Tuning a minibinder against a DUF3630 protein

The target is a DUF3630 domain-containing protein from the bacterial order Alteromonadales.

Target sequence: MGFPSNYFGSVPAPKLIIYRRKAMLKWPVVVKYQRDVELFLLDNQTQWNEHHLIEAQPPELIIDSCGDCFQWHNNSWRISDDKIRLEHLVSLIRYYAQIEGHCCTAKLGAKDYQQAFEIIAYLNQQ

The binding site spans helices, loops and a strand. Facing it is a helical minibinder of 65 residues.

Starting design: GPTPEYLAEKQAFRYRVAAYKAAMKFYREFTPEQVIEMLRRRYPEATEENMRGIAGVVRRVMAAQ

Predicted complex (target, then binder):
Amino acid sequence: MGFPSNYFGSVPAPKLIIYRRKAMLKWPVVVKYQRDVELFLLDNQTQWNEHHLIEAQPPELIIDSCGDCFQWHNNSWRISDDKIRLEHLVSLIRYYAQIEGHCCTAKLGAKDYQQAFEIIAYLNQQ
Amino acid sequence: GPTPEYLAEKQAFRYRVAAYKAAMKFYREFTPEQVIEMLRRRYPEATEENMRGIAGVVRRVMAAQ
Repeated sequence: MGFPSNYFGSVPAPKLIIYRRKAMLKWPVVVKYQRDVELFLLDNQTQWNEHHLIEAQPPELIIDSCGDCFQWHNNSWRISDDKIRLEHLVSLIRYYAQIEGHCCTAKLGAKDYQQAFEIIAYLNQQ
Repeated sequence: GPTPEYLAEKQAFRYRVAAYKAAMKFYREFTPEQVIEMLRRRYPEATEENMRGIAGVVRRVMAAQ
């Protein structure tokens, strides 16, 4: 239930802050731009640093390996709301595979985020 | 198979990647305009739209150095 921020001047006990696990971005991540079907798989921060300078527009979605959604703001990562629904990620993967020219994409599925990311990695290598 | 629009966007992206690499290679020795002109000569088939993307990346990347 935390709406915590050291920015708002609350003086919480330091050990409470230490006890809370920070949301950490888990590599690789998937990036999607508005009105673009392609899903870009990026393996690390260096690849992101290059990628966001190559693209002028901000991404529509940035999703980590665990399905958490992120934003890149003021040169830092910020976790957004809830995770992307797996079925939504699978629908994005199907569109991407279809545009790349793969057959039988309607049956393409993933049981978890790991499988979804493995499919994206395969598509990125084609 | 892939649509012509999708293929064009992939090619435009490849030009932007090339622009990034050239900017990083040459930012100490050349101006952005010189790098853009080098890329124009290297890719004579690039459209004006492609060259606008190239120029944008070169300027943005070199300003960040």

On the target, hydrophobic F40, L53, I54 and I99 lie among acidic E38, E50, E55 and E100. The binder meets them mainly with helices 1 and 3. All structures and changes in binding here are computed, and none has been checked by experiment. Each round edits the working design, meaning the best one so far.

1. Q: Binder V57, in helix 3, rests against target I54. What does V57F do? A: Predicted binding is weaker, so valine stays. The variant has no reliable pose, but a phenyl ring may be too bulky for the space beside I54.

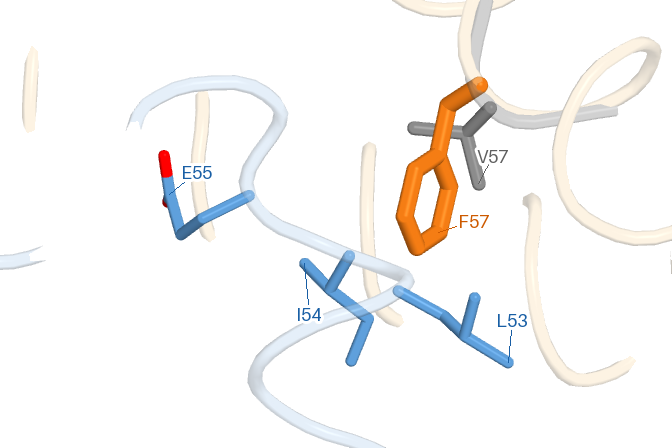
V57F laid onto the earlier pose, with the old side chain gray, the new one orange and target L53, I54 and E55 blue. In every panel, a dashed line is a polar contact in that particular model; a bond that most other predictions lack is treated as absent in the text.

2. Q: What about V57W + V61I, which alters that contact with target I54 and a helix 3 valine that grazes target L53? A: The pair is predicted to be harmful and is dropped. No dependable pose emerges. Crowding by a large ring would fit both rounds at position 57, though V61I may contribute.

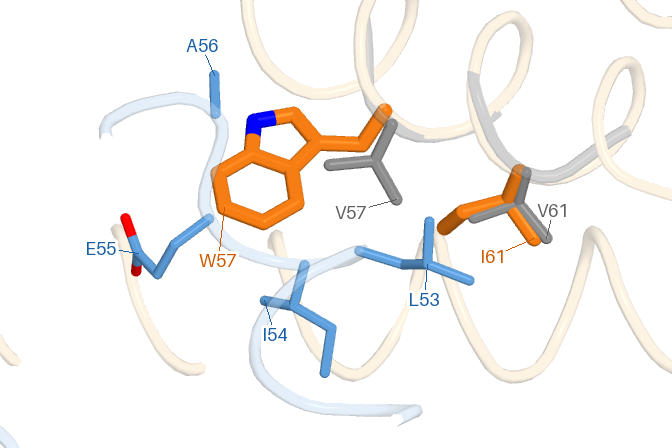
V57W + V61I superimposed on the earlier pose, near target L53, I54 and A56.

3. Q: Binder E9, in helix 1, makes no lasting contact with the target. How does E9K fare? A: Predicted binding is much stronger, and the edit joins the working design. The lysine lies against target D36 and forms a salt bridge with it. Reversing the charge probably turns repulsion from an acidic surface into attraction.

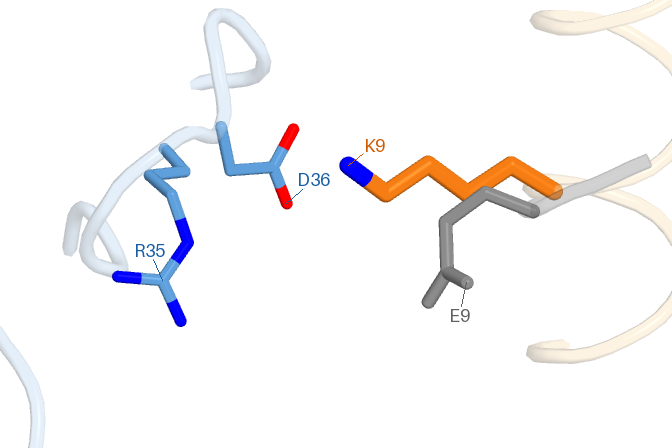
E9K beside target R35 and D36.

4. Q: Binder R60, in helix 3, hydrogen-bonds to the backbone of target L53 and I54 and touches A56. What follows from R60E? A: It is predicted to be very harmful, so arginine remains. The variant cannot be placed with confidence. Glutamate cannot donate hydrogen bonds to backbone carbonyls as arginine does, and its charge likely suits this acidic site poorly.

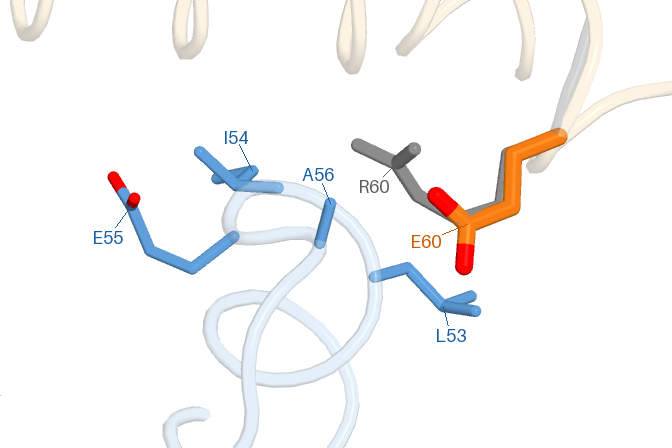
R60E overlaid on the earlier pose, with target L53, I54 and A56.

5. Q: The binder's first residue, G1, brushes target G101, while K10 in helix 1 forms a salt bridge with target E100. What does G1K + K10N do? A: Predicted binding is far weaker, and neither edit is kept. There is no trustworthy pose to inspect. Neutral asparagine cannot keep the salt bridge, a plausible cause, although the two edits are not separated.

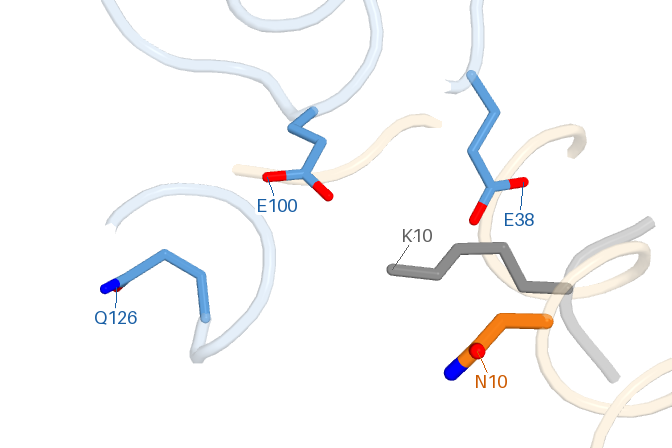
K10N with target E38, E100 and Q126.

6. Q: Binder F13, in helix 1, nestles among target F40, H51, I54 and E55. What happens with F13I? A: This edit is predicted to do great harm and is discarded. The binding arrangement becomes uncertain. Isoleucine is still hydrophobic, so shape may be the issue: a branched side chain could fit poorly where a flat ring lies.

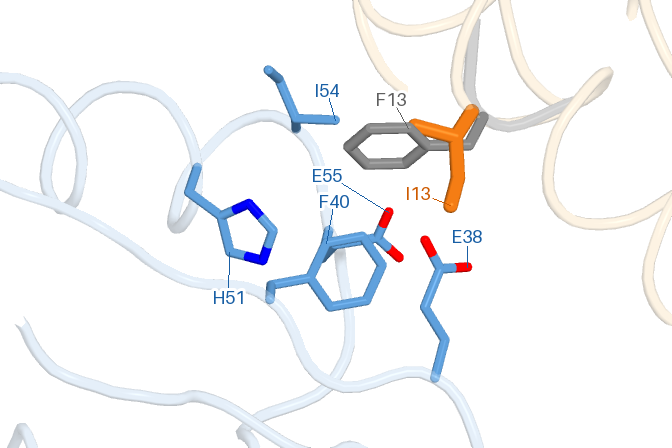
F13I placed on the earlier pose, among target F40, H51, I54 and E55.

7. Q: Binder K9 pairs with target D36, and binder V61 only skims target L53. How does K9R + V61P turn out? A: Predicted binding drops sharply, leaving the working design unchanged. No clear pose is found. Arginine preserves the positive charge, whereas proline tends to break helices, so damage to helix 3 is the likelier, though unproven, explanation.

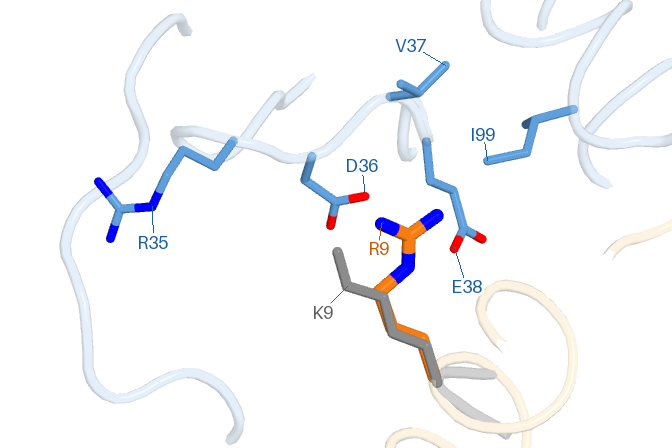
K9R laid onto the earlier pose, near target R35, D36 and E38.

8. Q: F13H + K25E changes the ring against target F40, H51, I54 and E55, along with a helix 1 lysine that has no stable target contact. What is the result? A: The pair is predicted to be helpful, and both edits carry forward. H13 still touches target F40 and makes a hydrogen bond to E55. Binder K9 gains a hydrogen bond to the backbone of target R35, and binder V17 settles against target I54. Histidine may suit this mixed surface by being both flat and polar, but K25E could share the credit.

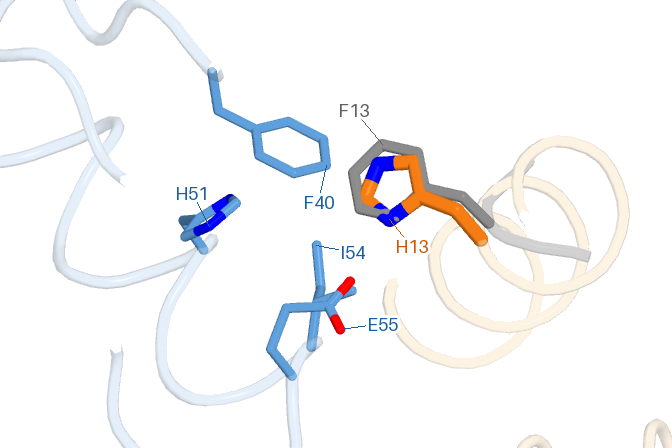
F13H among target F40, H51, I54 and E55.

9. Q: Binder Y20, in helix 1, leans on target E50 and I54, while Y15 in the same helix and N50 and M62 in helix 3 have no regular target partner. What comes of Y15N + Y20F + N50D + M62I? A: Predicted binding is stronger, so all four enter the working design. F20 keeps the same partners, suggesting that the hydroxyl is dispensable, and the other three remain out of steady contact. Binder H13 now also presses against target E55, and binder V61 against target L53. The fit may be closer, but the contacts do not reveal which edit is responsible.

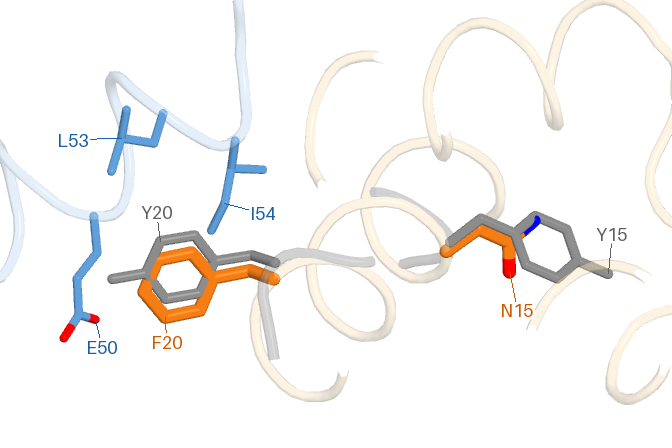
Y20F and Y15N, with target E50, L53 and I54.

10. Q: Binder H13 touches target F40 and hydrogen-bonds to E55, while binder F30 in a loop, R42 in helix 2 and I62 in helix 3 lack persistent target contacts. What does H13K + F30Y + R42K + I62F do? A: The set is predicted to be harmful and is not retained. K13 forms a salt bridge with target E55 and touches I54, but leaves F40. The other edited residues gain no partners. Binder A64 picks up target L53, while binder Y6 loses target E38. Losing the ring against F40 may outweigh the new charge pair, though the other edits could matter.

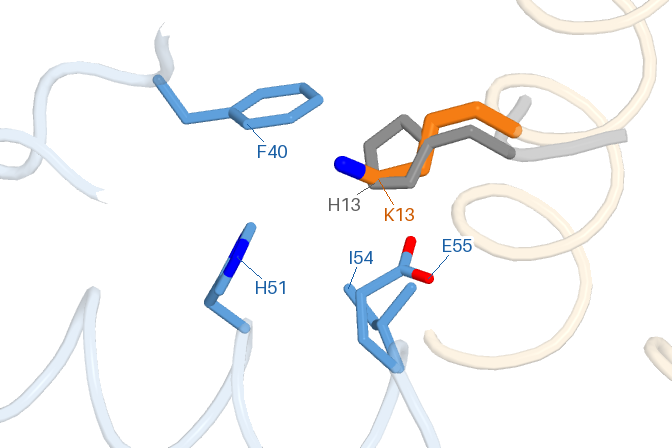
H13K with target F40, H51, I54 and E55.

11. Q: In helix 1, binder Y6 contacts target E38, I99 and E100, hydrogen-bonding to the last, and binder F20 covers target E50 and I54. How does Y6M + F20V fare? A: Predicted binding is much weaker, so both rings stay. The variant has no convincing pose. Methionine lacks tyrosine's hydroxyl and valine has less reach than phenylalanine, so either edit could loosen the interface.

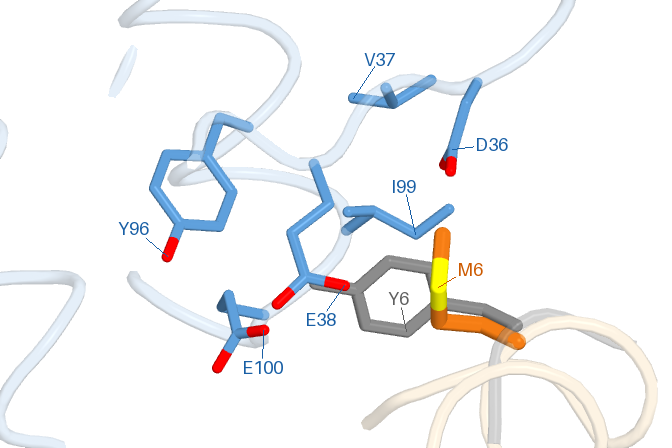
Y6M overlaid on the earlier pose, near target E38, Y96, I99 and E100.

12. Q: Midway along helix 1, binder R16 forms a salt bridge with target E55, and binder V17 touches target I54. What happens with R16I + V17Y? A: Together they are predicted to be very harmful, and both are dropped. With the pose unresolved, a lost charge pair and crowding at I54 are both reasonable guesses.

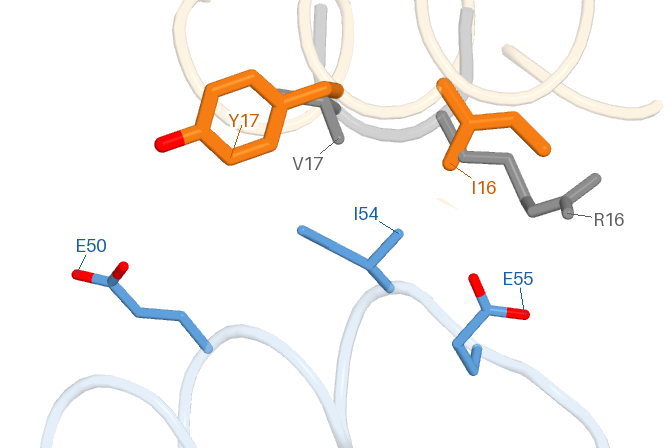
R16I + V17Y beside target E50, I54 and E55.

13. Q: Binder Y6 sits against target E38, I99 and E100, and binder H13 against target F40 and E55. What is the effect of Y6D + H13R? A: Predicted binding is far weaker, and the working design stands. R13 keeps its neighbours and forms salt bridges with target D36, E38 and E55. However, D6 scarcely reaches target I99, and binder P2 loses target E100. Trading a well-seated ring for a short acid near other acids probably costs more than the salt bridges return, although neither edit is tested alone.

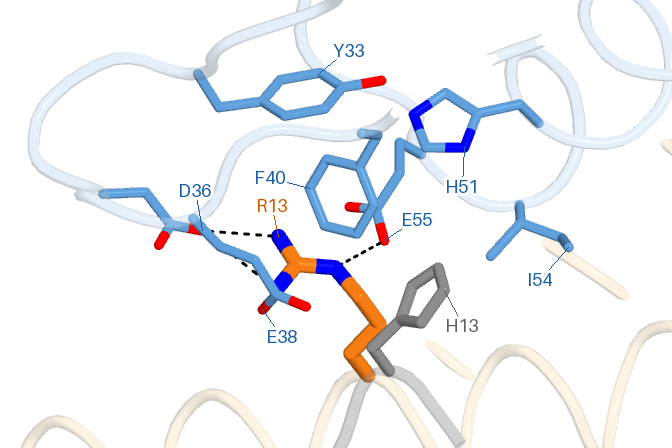
H13R among target D36, E38, F40 and E55.

14. Q: Binder V57 touches target I54, while binder R60 bonds to the backbone of target L53 and I54 and lies against L53 and A56. What does V57M + R60A bring? A: A large loss in predicted binding rules the pair out. M57 only grazes target L53, A60 has no stable contact, and binder V61 comes away from L53. Binder R16 gains packing and a backbone hydrogen bond at target I54, apparently too little to offset the looser hold of helix 3.

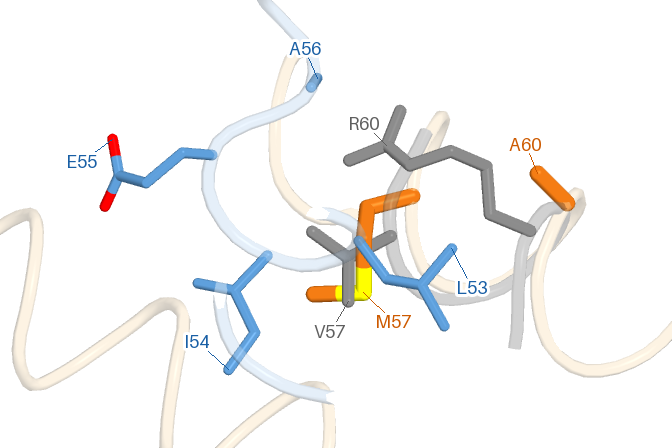
V57M + R60A with target L53, I54 and A56.

15. Q: Binder K10 meets target E38 and E100, H13 meets target F40 and E55, F20 meets target E50 and I54, and R60 holds the target backbone. What about K10L + H13F + F20H + R60K? A: The combination is predicted to be highly harmful and is set aside. No reliable pose is available. Earlier working designs accommodate F13, so suspicion falls more on the lost charge at 10, the more polar ring at 20 and the shorter side chain at 60.

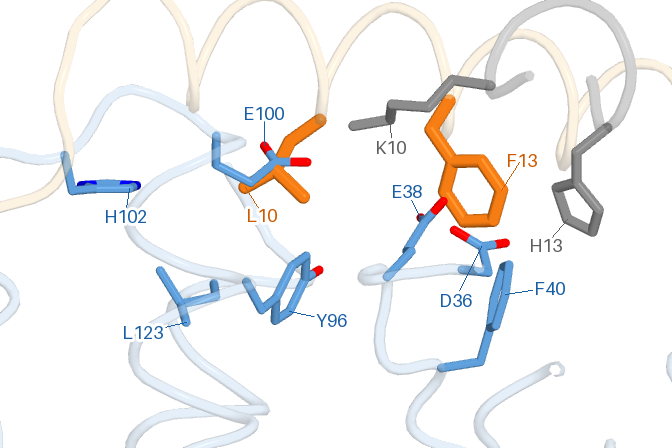
H13F and K10L on the earlier pose, near target E38, F40 and E100.

16. Q: Binder G1 skims target I99 and G101, Y6 hydrogen-bonds to target E100, F20 rests on target E50 and I54, and R60 bonds to the target backbone. How does G1L + Y6F + F20V + R60M turn out? A: Predicted binding falls steeply, and none of the edits is kept. The binder's placement is uncertain. F6 and M60 cannot make the old side-chain hydrogen bonds and V20 offers less surface, so several losses may add up.

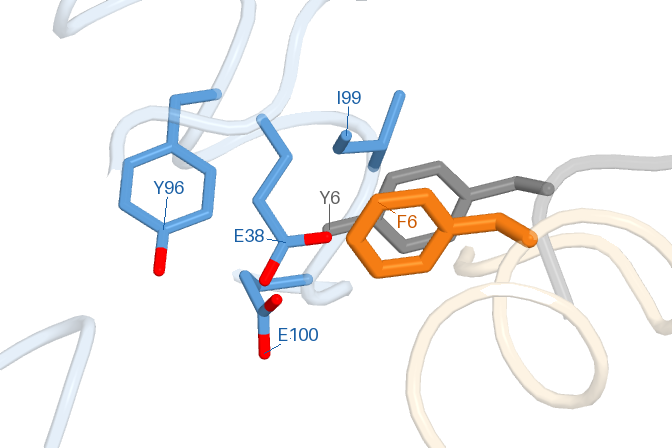
Y6F with target E38, Y96, I99 and E100.

17. Q: Binder P2, in the opening loop, touches target E100, while binder V17 and V57 contact target I54 and binder R60 bonds to its backbone. What does P2A + V17R + V57Y + R60K do? A: It is predicted to be very harmful and is not carried forward. No firm pose results. Larger side chains may crowd I54, consistent with the other rounds at 17 and 57, but no single edit can be blamed.

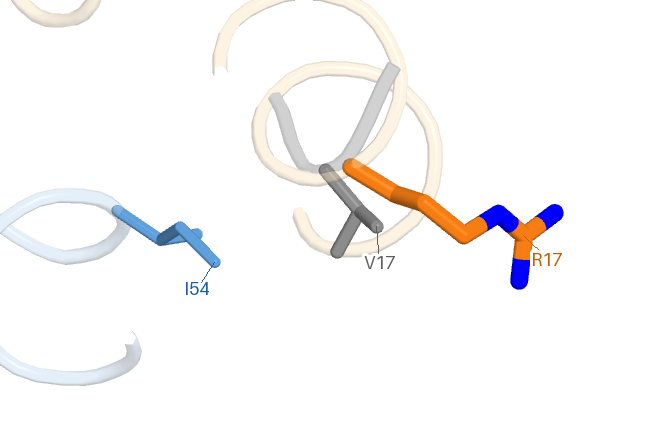
V17R superimposed on the earlier pose, beside target I54.

The best design is the one from round 9, carrying E9K + F13H + Y15N + Y20F + K25E + N50D + M62I. Its predicted binding is much stronger than that of the starting design, and its interface is modelled with confidence.

Final design: GPTPEYLAKKQAHRNRVAAFKAAMEFYREFTPEQVIEMLRRRYPEATEEDMRGIAGVVRRVIAAQ

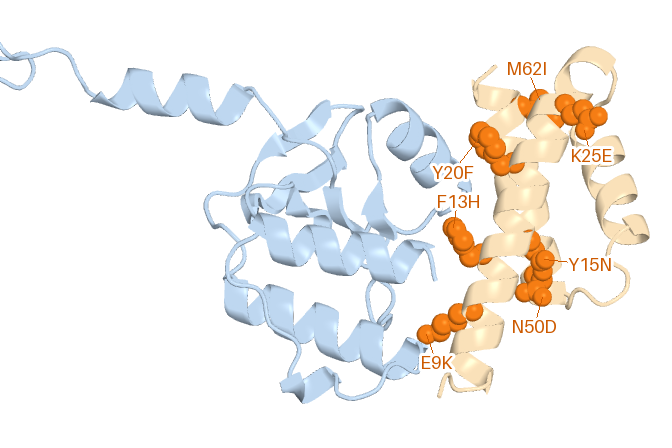
The final complex, with the target pale blue, the binder pale orange and the side chains that differ from the start as orange spheres.

So what does this target want? Along binder helix 1, the predictions favor positive charges facing the acidic surface: K10 at target E100, R16 at target E55, and lysine at position 9. E9K is the only gain traced to a single edit, although in the final model K9 bonds to the backbone of target R35 instead of pairing with D36.

They also favor rings at binder positions 6, 13 and 20. Tyrosine at 6 hydrogen-bonds to target E100, histidine at 13 spans target F40 and E55, and phenylalanine at 20 covers target E50 and I54. Around target L53 and I54, the preference is for compact valines at binder positions 17, 57 and 61, with arginine at 60 holding the target backbone.

The predictions argue against a bulky ring at 57, isoleucine at 13 and glutamate at 60. Less directly, since the edits come in groups, they discourage enlarging 17, placing proline in helix 3, neutralizing 10 or 16, and giving up the interface rings, even in return for new salt bridges.